Mutating a minibinder against a bacterial periplasmic heavy metal sensor

Target sequence: MEDGAGSFGVRRPLRFMAHRLELREEQVAELAAILDEMKTERAQAAVDHRRSVGVFADALAGEAFDEKAALEAAASRVKSAERLRDAVVRTLKRTHALLDADQRKQLAYLLRSGQLTI

Starting binder: SSPEDVYEAYKQLVRRFFSEEKAEKILKELEEIMRKYGKTLSPEEIDDKLLDAVEKYFDDEDQYFAFMVNLALLM

Co-folded model of the target and the binder:
Amino acid sequence: MEDGAGSFGVRRPLRFMAHRLELREEQVAELAAILDEMKTERAQAAVDHRRSVGVFADALAGEAFDEKAALEAAASRVKSAERLRDAVVRTLKRTHALLDADQRKQLAYLLRSGQLTI
Amino acid sequence: SSPEDVYEAYKQLVRRFFSEEKAEKILKELEEIMRKYGKTLSPEEIDDKLLDAVEKYFDDEDQYFAFMVNLALLM
Repeated sequence: MEDGAGSFGVRRPLRFMAHRLELREEQVAELAAILDEMKTERAQAAVDHRRSVGVFADALAGEAFDEKAALEAAASRVKSAERLRDAVVRTLKRTHALLDADQRKQLAYLLRSGQLTI
Repeated sequence: SSPEDVYEAYKQLVRRFFSEEKAEKILKELEEIMRKYGKTLSPEEIDDKLLDAVEKYFDDEDQYFAFMVNLALLM
């Protein structure tokens, strides 16, 4: 059921990107793996964020403010942000290694112009 | 990933890429698609229908590319 590479081949977004950047088939497969990893890391970050919001809400709801719980949740947010930062850099590094010079320039232009957000 | 998960991704991105007024118009179209098909079609089929509906509102290919990249990340 999942729109993974196997059920419909390359997804429409990935297929459009492949066309726009003129990617070869092997590059498309690797880009799909890179994006999937980044998606996984973003999903984990969202879970971590939601958990911390719950802890903050509980810390506020009590008769006494639960400062220890709030500090631990805040620390967890920092760790989550560092993990996501590392994932972004790793994604960029793998993407750089995957693409040739012309493909890299086109992607960099899209990033610089604000058309692509990561 | 459920049809509703796909719809939520589209809703977030449409609100980000379009003015509030245009986003509301587009979202009404997407809601109708979900009403008609959300219980019967696969997440992939829903994705196709939602994308078909949204793509016609872009008149800037670079913005459309950015939308497609964000979809690929399933934000």

All structures and binding effects here are computed predictions, not laboratory measurements.

1. Problem: The binder's Glu44, in helix 3, rests against target Phe8. After mutating glutamate 44 to aspartate, how well is the binder predicted to bind? Solution: Probably better than before, so this candidate becomes the current lead. Asp44 forms a salt bridge with target Arg11, and binder helix 4 gains some contacts while losing others. The shorter side chain may place its negative charge more usefully.

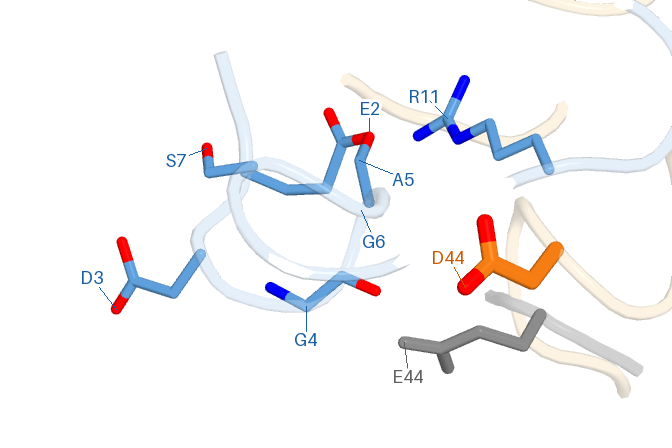
Glutamate 44 to aspartate near target Arg11, with the old side chain gray, the new one orange and target residues blue. In every panel, a dashed line is a polar contact in that particular model; the text follows the consensus of the predictions, so the two can differ.

2. Problem: In binder helix 4, Phe65 lies against target Phe16, Met17, Arg20, Leu21 and Leu110. Leu73 touches target Leu35 and Leu116 and makes a backbone hydrogen bond with Arg42. What is the verdict on phenylalanine 65 to leucine plus leucine 73 to valine? Solution: Strongly detrimental in the prediction, with no reliable binding arrangement found. Both side chains shrink, perhaps leaving hydrophobic surface uncovered, but their effects cannot be separated.

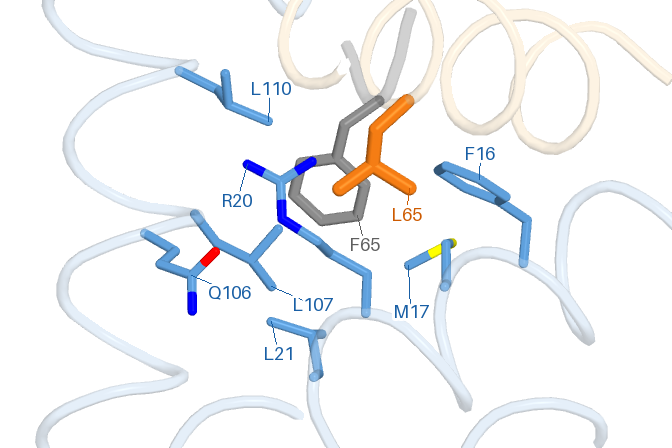
Phenylalanine 65 to leucine, overlaid on the lead's pose near target Phe16, Met17 and Leu21.

3. Problem: The binder's Glu61, in helix 4, makes a backbone hydrogen bond with target Arg20. Could glutamate 61 to aspartate cost some grip on the target? Solution: Yes, the predicted grip loosens. Asp61 keeps the same bond, so the contacts do not explain the loss.

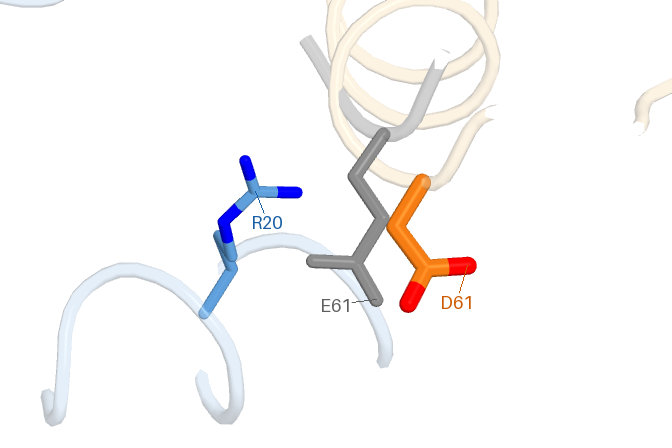
Glutamate 61 to aspartate beside target Arg20.

4. Problem: The binder's Glu55, in helix 3, pairs with target Arg12, while Phe65 covers the patch around target Phe16. After glutamate 55 to methionine and phenylalanine 65 to glutamate, how well should the binder bind? Solution: Probably less well than the current lead, in a shifted pose. Met55 finds no lasting partner, Glu65 touches only target Phe16, and binder Asp62 loses its salt bridge to target Arg20. Removing a charge pair and putting a charge on a greasy patch could both hurt.

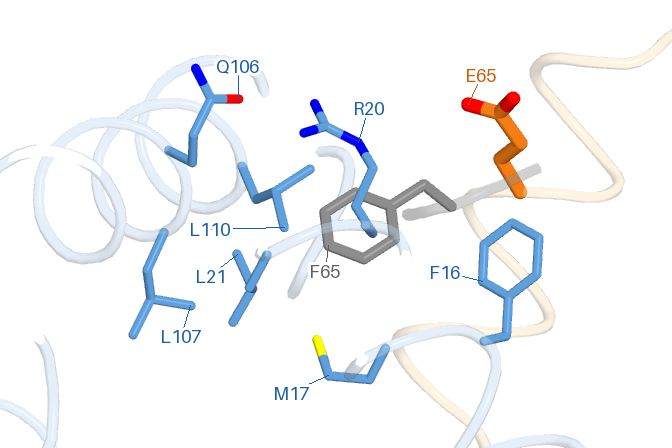
Phenylalanine 65 to glutamate near target Phe16, Met17 and Arg20.

5. Problem: With the binder's Phe65 on that same patch, what is the verdict on phenylalanine 65 to asparagine alone? Solution: Detrimental, the prediction says. Asn65 reaches only target Phe16, the binder shifts, and its Glu61 and Asp62 lose their bonds to target Arg20. A small polar group seems unable to replace the ring, even without a charge.

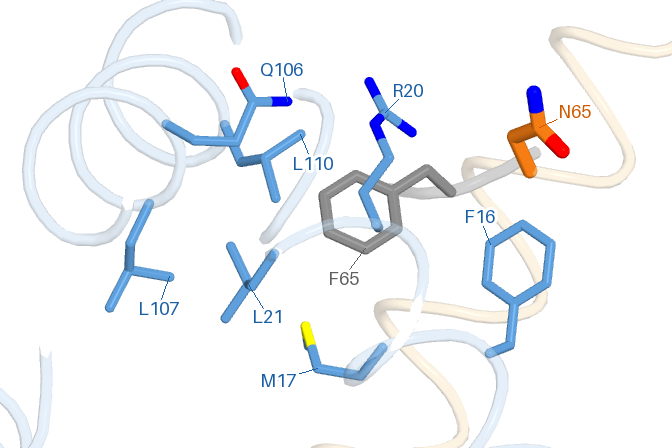
Phenylalanine 65 to asparagine near target Phe16, Arg20 and Leu21.

6. Problem: The binder's Leu51, in helix 3, leans on target Arg12. Could leucine 51 to tyrosine cost some grip? Solution: Yes, the predicted grip loosens greatly, and no dependable pose emerges. The larger ring may crowd Arg12, which also forms salt bridges with the binder's Asp48, Asp52 and Glu55.

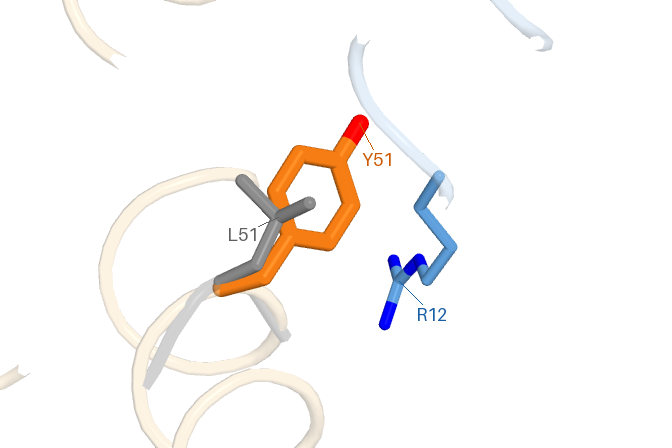
Leucine 51 to tyrosine, overlaid on the lead's pose beside target Arg12.

7. Problem: The binder's Asn70, in helix 4, hydrogen-bonds to the backbone of target Gln115 and Thr117 and touches Leu116. Its terminal Met75 makes backbone hydrogen bonds with target Arg11 and Lys39. After asparagine 70 to isoleucine and methionine 75 to arginine, how well should it bind? Solution: Probably less well, and the pose moves. Ile70 only grazes target Gln115, while Arg75 lies against target Arg42. Lost hydrogen bonds and repulsion between positive charges are both plausible causes.

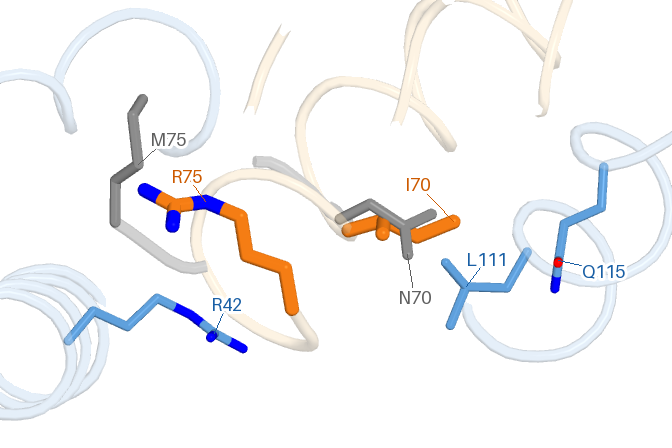
Asparagine 70 to isoleucine and methionine 75 to arginine near target Arg42 and Gln115, with the earlier binder overlaid on the new pose.

8. Problem: Neither the binder's N-terminal Ser1 nor its Pro43, in helix 3, touches the target consistently. What is the verdict on serine 1 to glycine plus proline 43 to tryptophan? Solution: Predicted to be detrimental. Gly1 stays clear of the target, Trp43 meets target Asp3 and Gly4, and binder Val69 loses target Leu110. The cause is unclear, though the target's probably flexible N-terminus may offer a large ring little support.

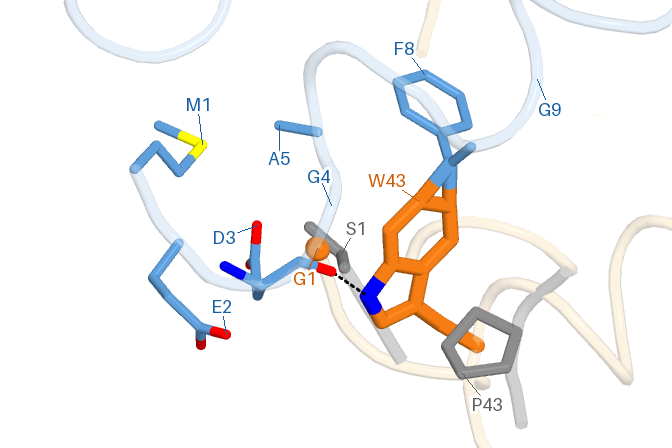
Serine 1 to glycine and proline 43 to tryptophan, with target Asp3 and Gly4 drawn.

9. Problem: The binder's Ala66, in helix 4, touches target Leu110. Could alanine 66 to serine cost some grip? Solution: Yes, the modelled grip loosens sharply, leaving no trustworthy pose. A hydroxyl may be poorly tolerated against leucine, and serine also favors a helix less than alanine does.

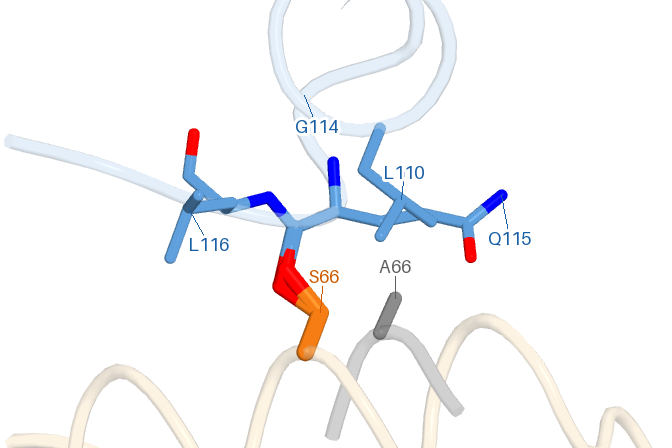
Alanine 66 to serine near target Leu110 and Gln115.

10. Problem: The binder's Phe17, in helix 1, just brushes target Gln115, and Asp44 pairs with target Arg11. After phenylalanine 17 to tyrosine and aspartate 44 to methionine, how well should it bind? Solution: Probably far less well, with no convincing placement on the target. Methionine cannot keep the salt bridge, but the added hydroxyl at position 17 could also be responsible.

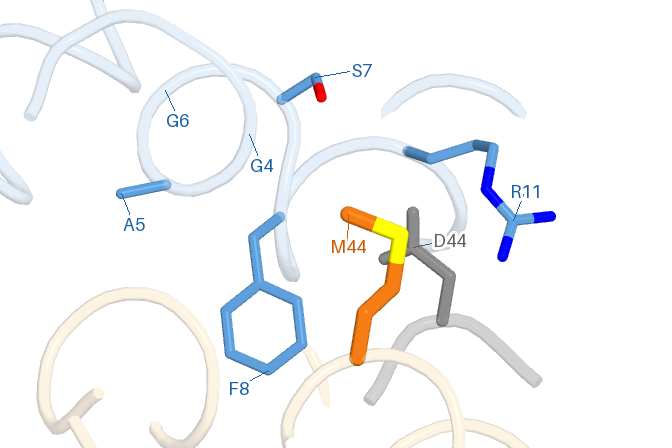
Aspartate 44 to methionine near target Phe8 and Arg11.

11. Problem: The binder's Ala72, in helix 4, scarcely reaches target Pro13, Met17 and Leu35, while Met75 makes backbone hydrogen bonds with target Arg11 and Lys39. What is the verdict on alanine 72 to valine plus methionine 75 to leucine? Solution: Predicted to be beneficial, and both mutations enter the current lead. Val72 nestles against target Pro13, Leu14 and Met17. Leu75 touches target Val10 and keeps the Lys39 bond. Fuller hydrophobic packing probably helps, though neither mutation is tested alone.

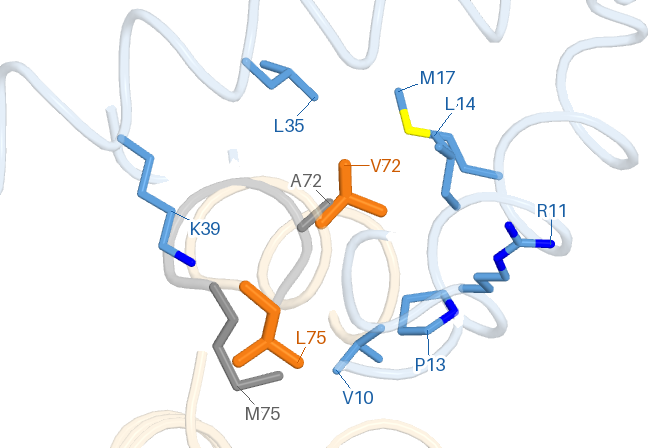
Alanine 72 to valine and methionine 75 to leucine near target Val10, Pro13, Leu14 and Met17.

12. Problem: The binder's Arg16, in helix 1, hydrogen-bonds to target Thr117. Could arginine 16 to glutamine cost some grip? Solution: No, the predicted grip stays about as before, and the current lead is kept. Gln16 retains that bond and adds one to the backbone of target Gln115, suggesting that hydrogen bonding matters more here than charge.

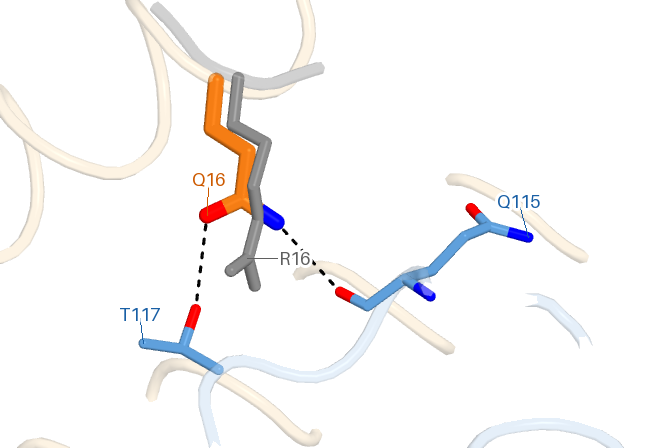
Arginine 16 to glutamine beside target Gln115 and Thr117.

13. Problem: The binder's Asp47, in helix 3, contacts target Val10 and Pro13. After aspartate 47 to proline, how well should it bind? Solution: Probably about as well as before, so the current lead stands. Pro47 touches target Gly9 instead. Elsewhere, binder Asp62 gains a hydrogen bond to target Tyr109 while binder Asp44 and Asn70 each lose one, so gains and losses may cancel.

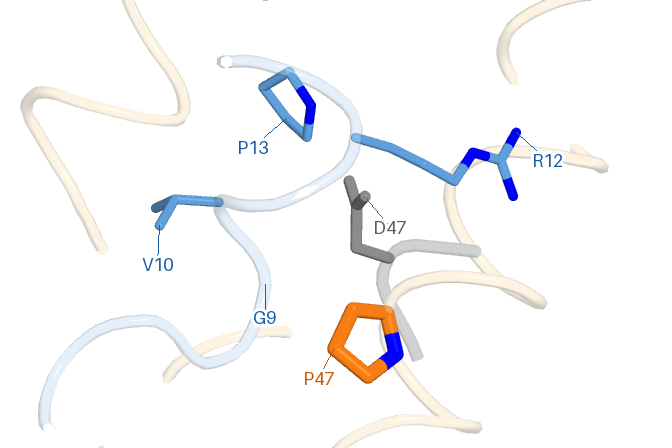
Aspartate 47 to proline near target Gly9, Val10 and Pro13.

14. Problem: The binder's Phe65 still contacts target Phe16, Met17, Arg20, Leu21 and Leu110. What is the verdict on phenylalanine 65 to tyrosine? Solution: Detrimental in the model. Tyr65 keeps these neighbors except Leu21, and binder Asp47 loses its contacts with target Val10 and Pro13. The largely nonpolar site seems to disfavor even an added hydroxyl.

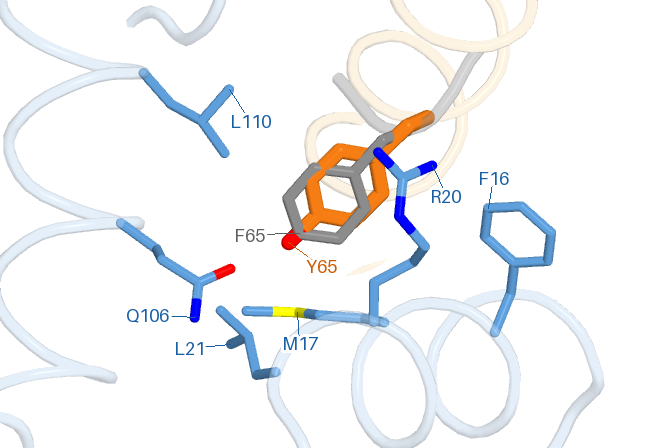
Phenylalanine 65 to tyrosine near target Phe16, Leu21 and Leu110.

15. Problem: The binder's Leu73 touches target Leu116 and makes a backbone hydrogen bond with target Arg42. Could leucine 73 to phenylalanine cost some grip? Solution: No, the predicted grip tightens, and this candidate becomes the current lead. Phe73 keeps both contacts and also reaches target Leu35, Leu107 and Ile118. The ring likely fills a hydrophobic hollow that leucine only partly occupies.

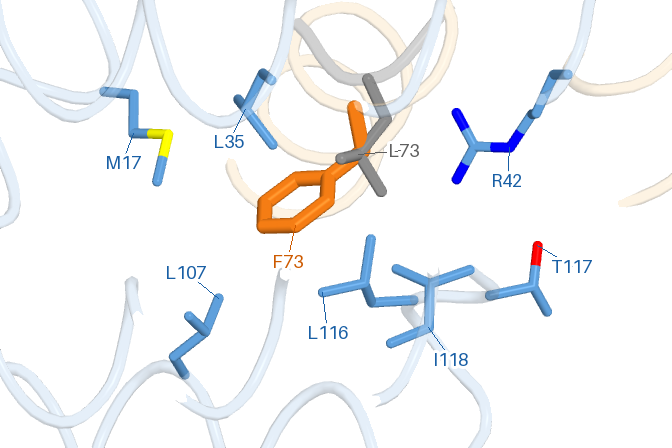
Leucine 73 to phenylalanine among target Leu35, Leu107, Leu116 and Ile118.

16. Problem: The binder's Arg16 touches and hydrogen-bonds to target Thr117, and Asp47 contacts target Val10 and Pro13. After arginine 16 to lysine and aspartate 47 to glutamate, how well should it bind? Solution: Probably better, and both mutations join the current lead. Lys16 keeps the Thr117 bond, adds one to the backbone of target Gly114 and touches Gln115. The longer Glu47 stays on target Pro13 and forms a salt bridge with Arg11. Either set of new polar contacts could account for the gain.

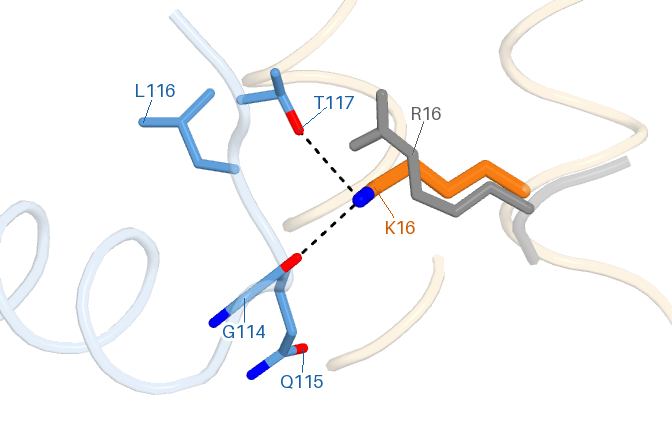
Arginine 16 to lysine beside target Gly114, Gln115 and Thr117.

17. Problem: The binder's Phe65 now contacts target Phe16, Arg20 and Leu21, and Ala66 touches target Gln115. What is the verdict on phenylalanine 65 to methionine plus alanine 66 to isoleucine? Solution: Predicted to be detrimental. Met65 misses target Leu21, while Ile66 keeps Gln115 and adds Leu110. Losing the ring fits the earlier results at position 65, but isoleucine's bulk may also contribute.

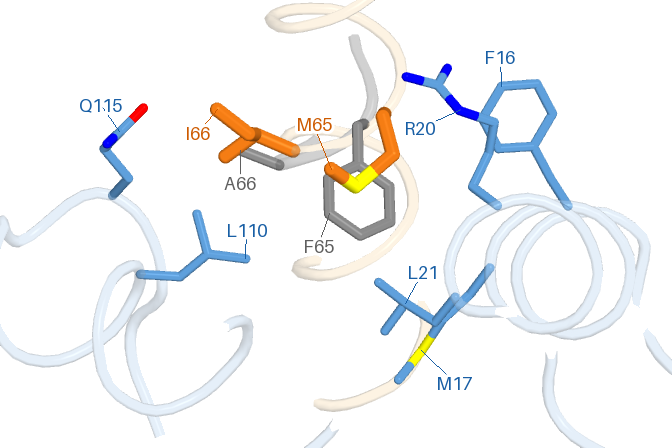
Phenylalanine 65 to methionine and alanine 66 to isoleucine near target Phe16, Leu21, Leu110 and Gln115.

The best design is candidate 16, which carries Lys16, Asp44, Glu47, Val72, Phe73 and Leu75. It is predicted to bind far better than the starting binder, with a confidently modelled interface.

Final binder: SSPEDVYEAYKQLVRKFFSEEKAEKILKELEEIMRKYGKTLSPDEIEDKLLDAVEKYFDDEDQYFAFMVNLVFLL

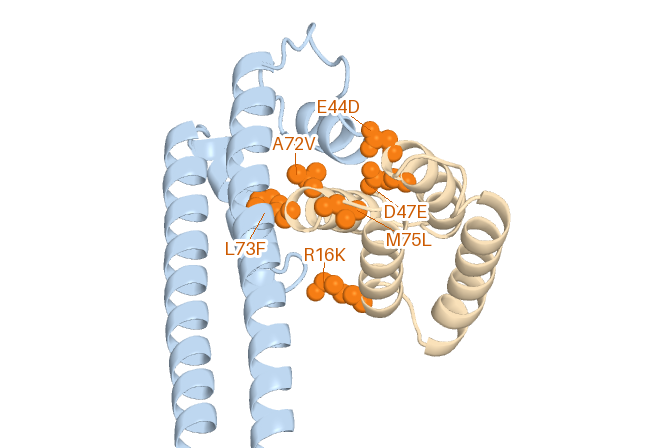
The final complex, with the target pale blue, the binder pale orange and side chains that differ from the start as orange spheres.

The predictions favor a hydrophobic face on binder helix 4: Phe65 against target Phe16 and Leu21, Val72 against target Pro13, Leu14 and Met17, and Phe73 among target Leu35, Leu107, Leu116 and Ile118. Binder Tyr64, Met68 and Val69 complete this face, and Ala66 appears best left small and nonpolar.

Around it, the models favor acidic binder residues facing the target's arginines: Glu47 at Arg11; Asp48, Asp52 and Glu55 at Arg12; and Asp62 at Arg20. Binder positions 16 and 70 appear to need hydrogen-bonding side chains for the target's C-terminal loop.

The predictions discourage replacing Phe65, since every candidate that does so fares worse. They also argue against tyrosine at binder position 51, aspartate at 61, serine at 66 and, less certainly, a positive charge beside target Arg42.